The target is the putative ribosomal N-acetyltransferase YdaF from Jeotgalicoccus, possibly one domain of it: MTIKIDDTLELKQVQTDEYEALYKLVDSNRTQLREWLPWVDYMSSPGQYVPIIKDWIEMNDAHESKTLGVYYNGELAGMCGFNRIVGLSRRAEIGYWLAEAYTGKGIMNRAVTGLIDYGFDKMGLHRIEIVAGVENKKSRKIPERLKFKQEAVMKDYEFLYDHYHDCALYRMLKPEWLTLN

The starting design is a 64-residue minibinder: MLLKAQLGDEIIEADVPDEKVARAQSEEDLAELTIIFKFKENFEEMSEAGQKLAARFLNLYFLR

The two are predicted to dock like this:
């Protein structure tokens, strides 16, 4: 599965033989990724990514999620996709992360824009959501720049290491998106 | 503390730190801890099917 964004950027399914590249990308970015992604602490060796990638492929094929790699000039730079798809309600949630070296280039903004287009045009979605910790300033900039409406602050929404934290809920509806774009 | 949990058709077993066990509030919490620590500490002991189910269980947190 491949979503071509532009000449430098595409979202595509990570293959099982890329497990070492994924490990190295995460391992070299542990400090910033673990701030909001606690699973980083569970991943101590490249081989652990093999069953993870296989499960992404299965879930993508089953339409339960769409977990894709962000490839900038052919190199894996991060991940972007639909964490969860509620098909009967035509609703899905987007999540993403980007390695530090690829930040500040508009990459994730373009990747998320392309994924939204795909979700509304090809998947028949009506509602797309982004959830981010209220203190996750970097992640919150994406829905804000894309003109998502913040519908809520969800109190104690996630357990993160040793405490609960609040999350902001952002939404985009297909008619709203078509008006903006 | 040595804990057991059902993962698909198999029972897995992992040594979970006592302080994490003490903070668990349900049987589901204990099962989650068992899966996490098996995957973290003893990944190679799991069957391929078990590794896949554990990976699926953990996938909820990969993108944020």
């Amino acid at each position: 599965m491949t979503i071509k964004i532009d000449d430098t950027l595409e979202l595509k399914q990570v293959q099982t033989d890329e497990y070492e590249a994924l490990y190295k990308l995460v391992d070299s970015n542990r400090t910033q990724l673990r701030e909001w992604l606690p699973w980083v602490d569970y991943m101590s060796s490249p081989g652990q990514y093999v069953p993870i990638i296989k499960d992404w492929i299965e879930m993508n094929d089953a339409h339960e999620s769409k977990t894709l790699g962000v490839y900038y000039n052919g190199e894996l730079a991060g991940m972007c996709g639909f964490n969860r798809i509620v098909g009967l309600s035509r609703r899905a949630e987007i999540g993403y992360w980007l390695a530090e070296a690829y930040t500040g280039k508009g990459i994730m903004n373009r990747a998320v824009t392309g994924l939204i287009d795909y979700g509304f045009d090809k998947m028949g979605l009506h509602r797309i959501e982004i959830v981010a910790g209220v203190e996750n300033k970097k992640s919150r900039k994406i829905p804000e720049r894309l003109k998502f409406k913040q519908e809520a602050v969800m109190k104690d929404y996630e357990f993160l290491y040793d405490h609960y934290h609040d999350c902001a809920l952002y939404r985009m509806l297909k008619p709203e998106w078509l008006t903006l774009n | 503390m040595l804990l057991k949990a059902q993962l698909g058709d198999e029972i897995i077993e992992a040594d979970v730190p006592d302080e994490k066990v003490a903070r668990a509030q349900s049987e589901e919490d204990l099962a989650e801890l068992t899966i996490i620590f098996k995957f973290k500490e003893n990944f190679e002991e799991m069957s391929e099917a078990g590794q896949k189910l554990a990976a699926r269980f953990l996938n909820l947190y990969f993108l944020r």

The site centers on a largely helical stretch of the target from Trp39 to Met59, with nearby strands contributing residues such as Asn83, Phe159 and Tyr164. None of these binders has been made or tested, so every structure and outcome is a prediction. Each variant is built on and compared with the best design so far, called the parent.

## Phe43→Gln

Binder Phe43 sits in a loop and rests against target Gln48 and Pro51. What happens to affinity when it becomes glutamine?

Predicted affinity falls sharply, and the variant cannot be placed reliably on the target. A flexible, polar side chain probably makes a poor substitute for a nonpolar ring here.

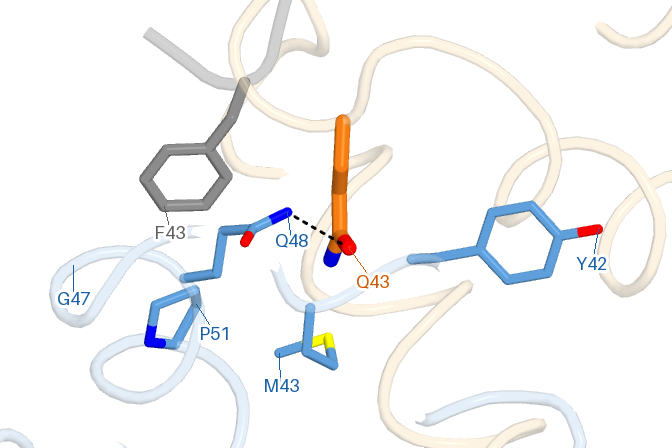
Phe43→Gln near target Gln48 and Pro51, with the old side chain gray, the new one orange and target residues blue. Only one of the repeated predictions is pictured each time, with dashes for its possible hydrogen bonds; the discussion ignores those that don't recur across predictions.

## Arg56→Tyr

Arg56, in the binder's third helix, forms a salt bridge with target Asp55 and lies against target Met59. Does Arg56→Tyr damage the interface?

Yes, modelled binding suffers badly, and no dependable arrangement of the complex emerges. Tyrosine has no positive charge to offer the aspartate, which is the likely cost.

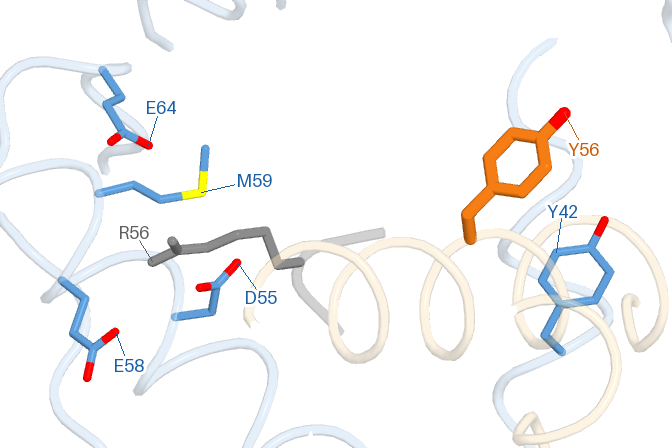
Arg56→Tyr near target Asp55 and Met59, with the variant laid onto the parent's pose.

## Tyr61→Leu

Tyr61, also in the binder's third helix, makes no lasting contact with the target. How is binding affected by Tyr61→Leu?

Very positively, by prediction, and the variant becomes the parent. Leu61 nestles against target Ile52, Asp55 and Trp56, with a backbone hydrogen bond to Trp56. Binder Lys40 gains a backbone hydrogen bond to target Ser44, while some contacts disappear, including the salt bridge from binder Glu48 to target Lys54. The smaller, nonpolar leucine may let this particular design settle more snugly.

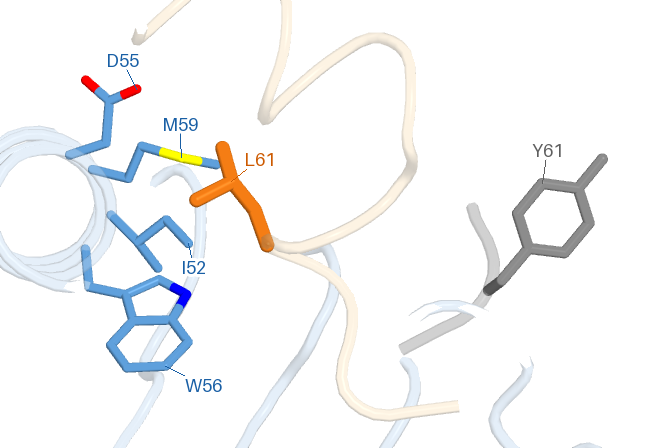
Tyr61→Leu near target Ile52, Asp55 and Trp56, with the old binder laid onto the new pose.

## Lys40→Arg

Lys40, in the binder's second helix, leans on target Tyr42 and makes that backbone hydrogen bond to Ser44. Is the Lys40→Arg variant a weaker or stronger partner?

Neither, as computed, so the parent stays. Arg40 keeps both interactions and adds a hydrogen bond to the backbone of target Asp41, while binder Phe62 reaches Tyr42. The two long, positively charged side chains seem to do much the same job.

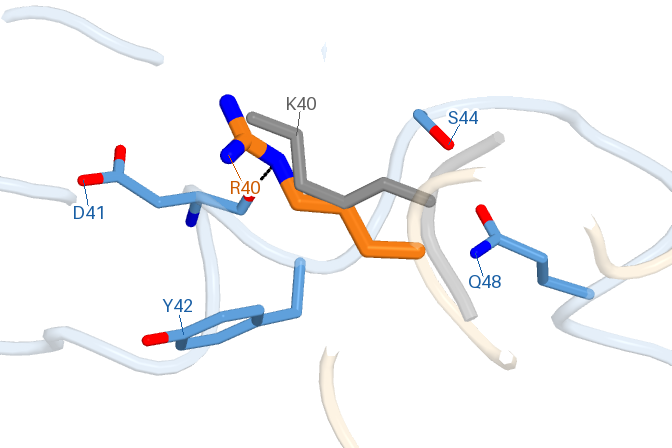
Lys40→Arg beside target Asp41, Tyr42 and Ser44.

## Ile36→Leu and Phe43→Pro

Binder Ile36, in the second helix, touches target Tyr42, and Phe43 now covers target Gly47, Gln48 and Pro51. Would skipping Ile36→Leu with Phe43→Pro mean missing a better binder?

Yes, the pair is predicted to bind better, and both replacements carry forward. The pose shifts, with Leu36 still on Tyr42 and Pro43 on Gln48. Binder Phe39 picks up target Pro51, and Lys40 hydrogen-bonds to the backbone of target Asp41. Proline may stiffen the loop while still supplying a nonpolar ring, but neither replacement can be credited separately.

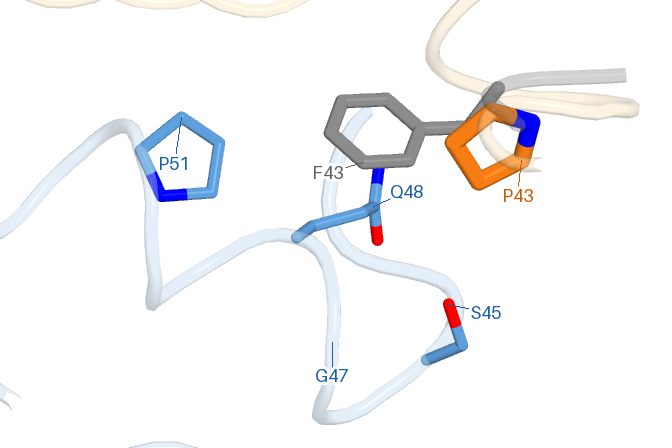
Phe43→Pro near target Gly47, Gln48 and Pro51.

## Ala5→Val and Glu41→Gln

Neither Ala5, in the binder's first strand, nor Glu41, in its second helix, holds a contact with the target. What do Ala5→Val and Glu41→Gln together do to affinity?

Computed affinity falls, and the parent stays. Neither new residue engages the target. Binder Arg23 loses its hydrogen bond to target Tyr164, while binder Leu63 gains a backbone hydrogen bond to target Asn83. Any effect appears indirect, and this variant cannot apportion it.

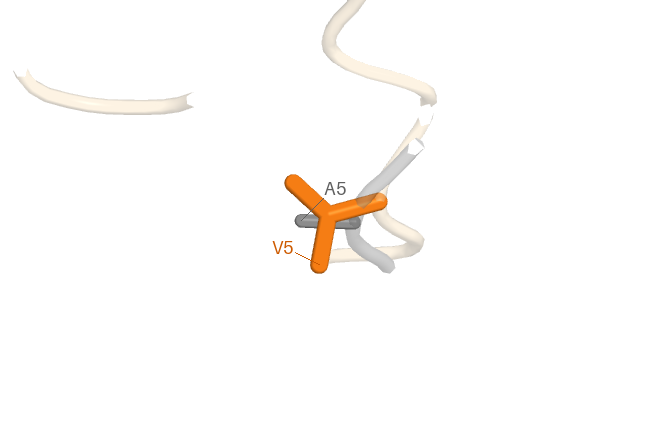
Ala5→Val, with no target residue close enough to be drawn.

## Leu36→Val and Lys40→Leu

Binder Leu36 and Lys40 both press on target Tyr42, and Lys40 also hydrogen-bonds to target Asp41 and Ser44. Do Leu36→Val and Lys40→Leu harm the interface?

Yes, predicted binding suffers severely. Val36 no longer holds Tyr42. Leu40 still does, but trades the earlier hydrogen bonds for a backbone bond to target Gln48. Binder Phe39 loses its own bond to Gln48, and binder Pro43 and Leu58 come away from Gln48 and Tyr42, respectively. Valine may be too short, and leucine lacks the polar tip of lysine or arginine, so either could be responsible.

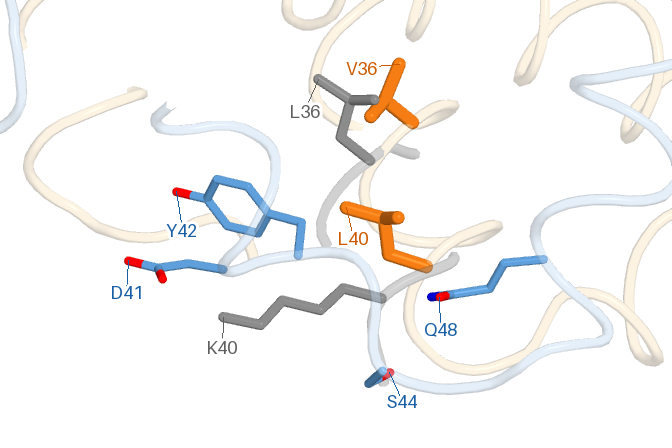
Lys40→Leu and Leu36→Val near target Asp41, Tyr42, Ser44 and Gln48.

## Glu41→Gln

Binder Glu41 has no regular partner on the target. How does binding respond to Glu41→Gln alone?

Negatively, in the prediction, so glutamate stays. Gln41 finds no partner either, and the contacts do not explain the decline. The lost charge may matter within the binder. This replacement could account for the earlier drop without any help from Ala5→Val.

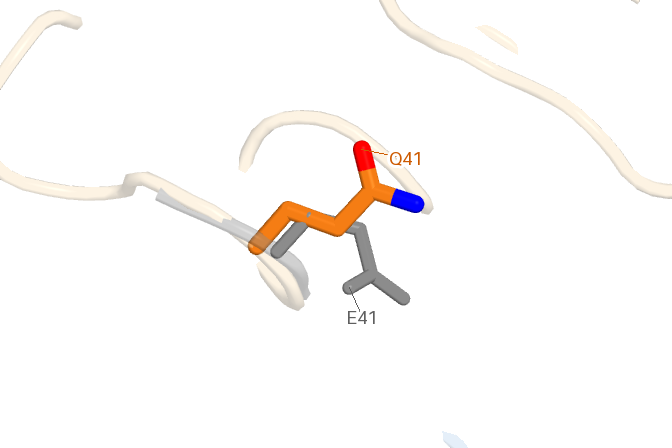
Glu41→Gln, with no target residue near enough to show.

## Gln25→Ile

Gln25 lies in a binder loop, without sustained contact with the target. Does Gln25→Ile make a weaker or stronger partner?

Stronger, as modelled, and this variant becomes the parent. Ile25 does not engage the target either, so the contacts leave the gain unexplained. A branched, nonpolar side chain might steady the binder's own loop.

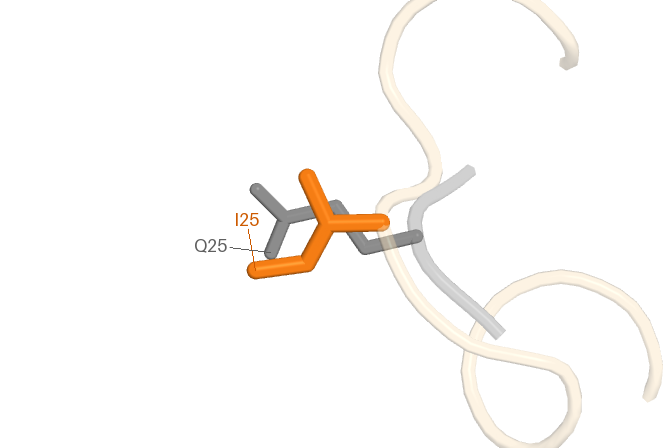
Gln25→Ile, with no target residue within drawing range.

## Ala49→Glu and Leu61→Tyr

In the binder's third helix, Ala49 keeps no target contact, and Leu61 by now only grazes target Trp39 and Tyr42. Would leaving out Ala49→Glu with Leu61→Tyr mean overlooking a better binder?

No, predicted binding declines steeply, and the parent stays. Glu49 makes no lasting contact, while Tyr61 forms a backbone hydrogen bond to Trp39. Other contacts rearrange: binder Arg23 lets go of target Phe159 and Tyr164, and binder Phe39 leaves target Ile52 and gains Met43. Those losses may explain the decline, but do not show which replacement causes it.

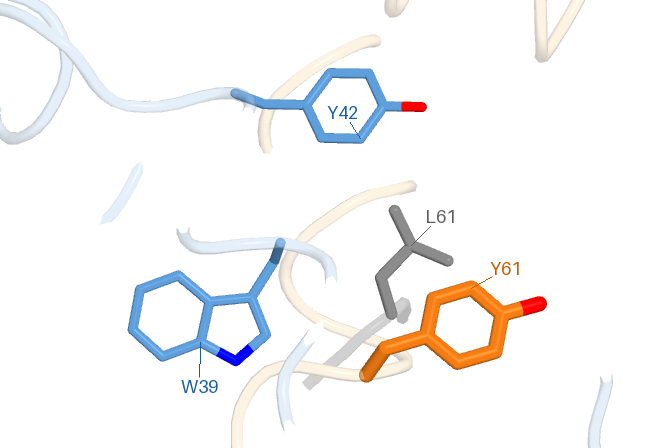
Leu61→Tyr near target Trp39 and Tyr42.

## Leu61→Tyr

The parent's Leu61 still just brushes target Trp39 and Tyr42. What happens to affinity with Leu61→Tyr by itself?

Predicted affinity holds steady, and leucine is retained. Tyr61 has no persistent contact, binder Phe62 gains target Pro38, and binder Asn59 stops packing against target Trp56. Leucine's earlier advantage apparently depends on the pose, which has since moved. The previous variant's decline now points to Glu49, alone or in combination with Tyr61.

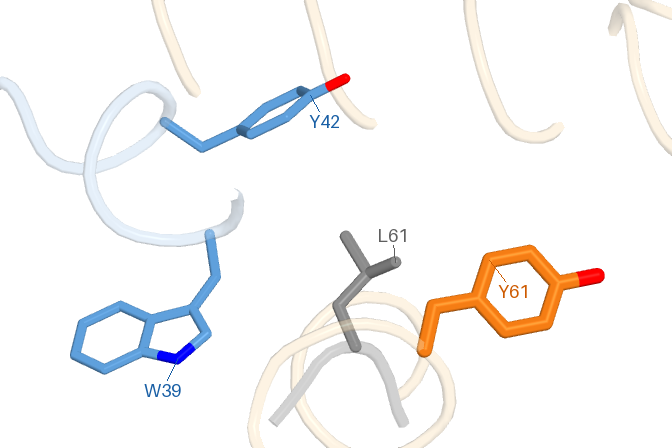
Leu61→Tyr beside target Trp39 and Tyr42.

## Phe37→Glu and Leu53→Ala

Binder Phe37, in the second helix, lies against target Tyr42, while Leu53, in the third, has no stable target contact. Is the interface damaged by Phe37→Glu with Leu53→Ala?

No, computed binding holds, and the parent stays. Glu37 only skims Tyr42, and Ala53 remains uninvolved. Binder Lys20 now hydrogen-bonds to Tyr42 and binder Phe62 packs against it, which may make up for the missing ring.

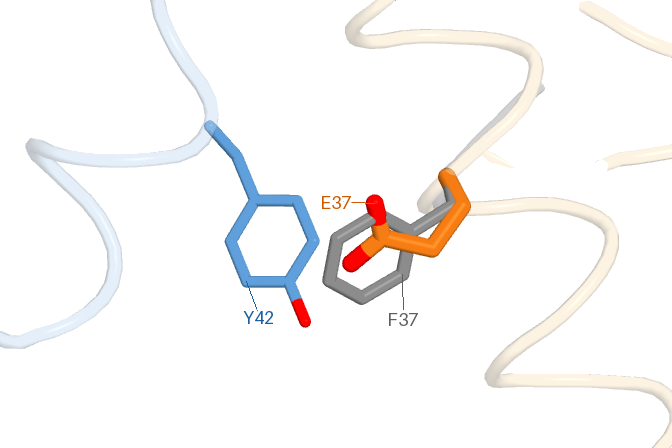
Phe37→Glu next to target Tyr42.

## Lys20→Leu

Lys20, in the binder's first helix, makes only glancing contact with target Tyr42. What is the effect of Lys20→Leu on binding?

It is predicted to be negative, so lysine stays. Leu20 touches Tyr42 just as lightly, leaving no clear explanation in the contacts. This edge position may suit a charged side chain that can mix with water or occasionally hydrogen-bond to the tyrosine.

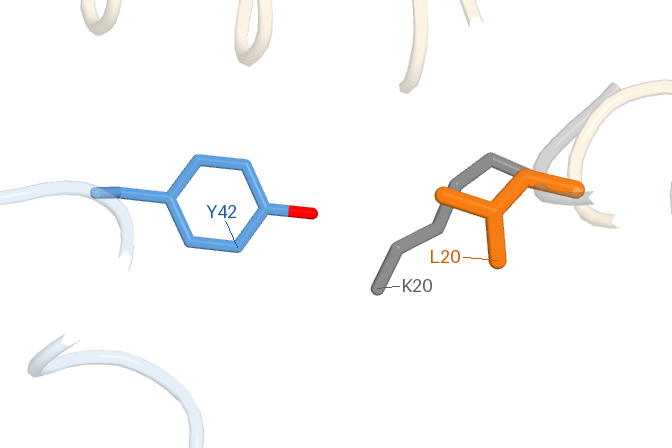
Lys20→Leu next to target Tyr42.

## Pro43→Gly

The binder's loop residue Pro43 rests on target Gln48. Is the Pro43→Gly variant a weaker or stronger partner?

Far weaker, by prediction, with no trustworthy placement on the target. Glycine offers no side chain and frees the backbone. Since phenylalanine and proline both serve here while glutamine and glycine do not, the position probably needs a fairly rigid, nonpolar surface.

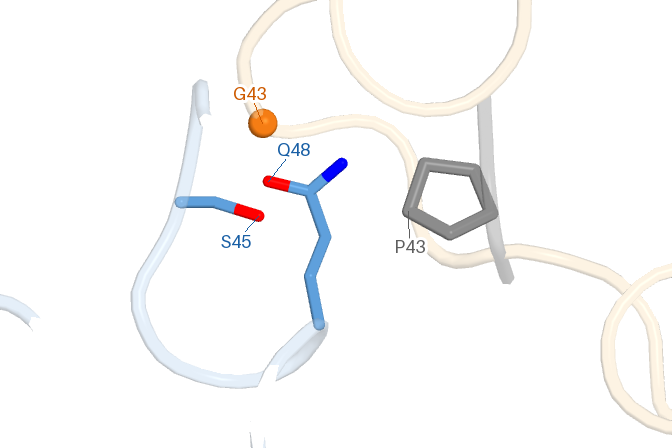
Pro43→Gly near target Ser45 and Gln48, with the variant laid onto the parent's pose.

## Phe37→Glu and Leu61→Tyr

Binder Phe37 packs against target Tyr42, and Leu61 lightly touches target Trp39 and Tyr42. Would passing over Phe37→Glu with Leu61→Tyr mean missing a better binder?

No, it is expected to bind about the same, and the parent stays. Glu37 scarcely meets Tyr42, and Tyr61 makes a backbone hydrogen bond to Trp39. Binder Lys20 again hydrogen-bonds to Tyr42, while Lys40 loses its bonds to target Asp41 and Ser44. Gains and losses seem to balance.

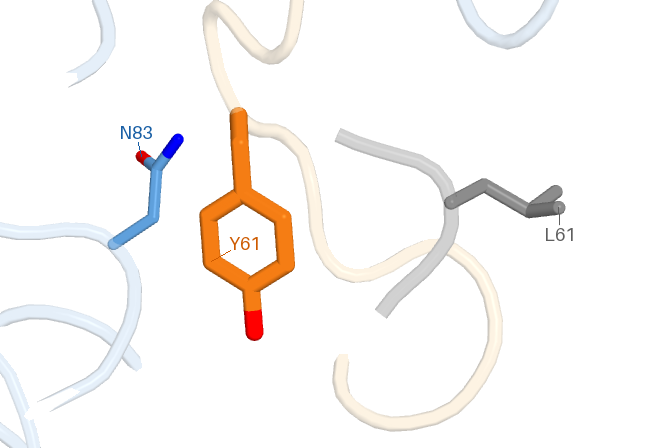
Leu61→Tyr with target Asn83 drawn and the old binder laid onto the new pose.

## What the target wants

The best design carries Gln25→Ile, Ile36→Leu, Phe43→Pro and Tyr61→Leu, and is predicted to bind far better than the start, with a confidently modelled interface: MLLKAQLGDEIIEADVPDEKVARAISEEDLAELTILFKFKENPEEMSEAGQKLAARFLNLLFLR

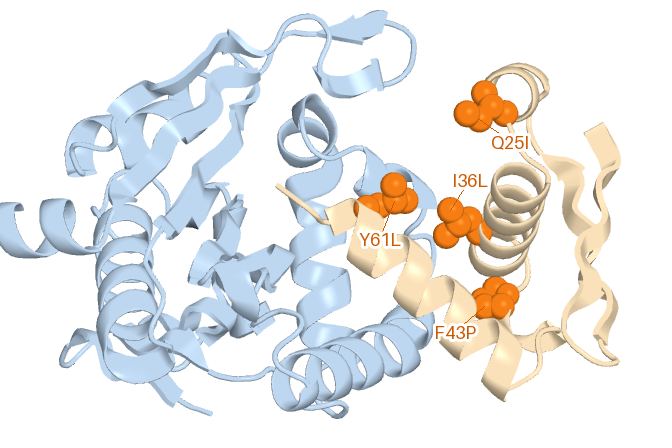
The final complex, with the target pale blue, the binder pale orange and side chains that differ from the start as orange spheres.

The predictions favor surrounding target Tyr42 with binder Leu36, Phe37, Lys40 and Leu58. Leucine or isoleucine serves at binder position 36 and lysine or arginine at 40, whereas valine and leucine together at those positions fare badly. Binder position 43 favors proline or phenylalanine against target Gln48, and Arg56 supplies a positive charge for target Asp55.

Other binder contacts are present but were never varied. Phe39 covers target Gln48, Pro51 and Ile52, Phe62 meets target Trp39 and Trp56, Asn59 hydrogen-bonds to target Asp55 and Trp56, and Arg23 reaches target Phe159 and Tyr164.

Binder positions 37, 53 and 61 look tolerant in the final pose, although leucine at 61 helps greatly in the starting design. Away from the main contacts, the predictions favor Ile25, Glu41 and Lys20. They argue against glutamine or glycine at binder position 43, tyrosine at 56, glutamine at 41, leucine at 20 and, less certainly, glutamate at 49.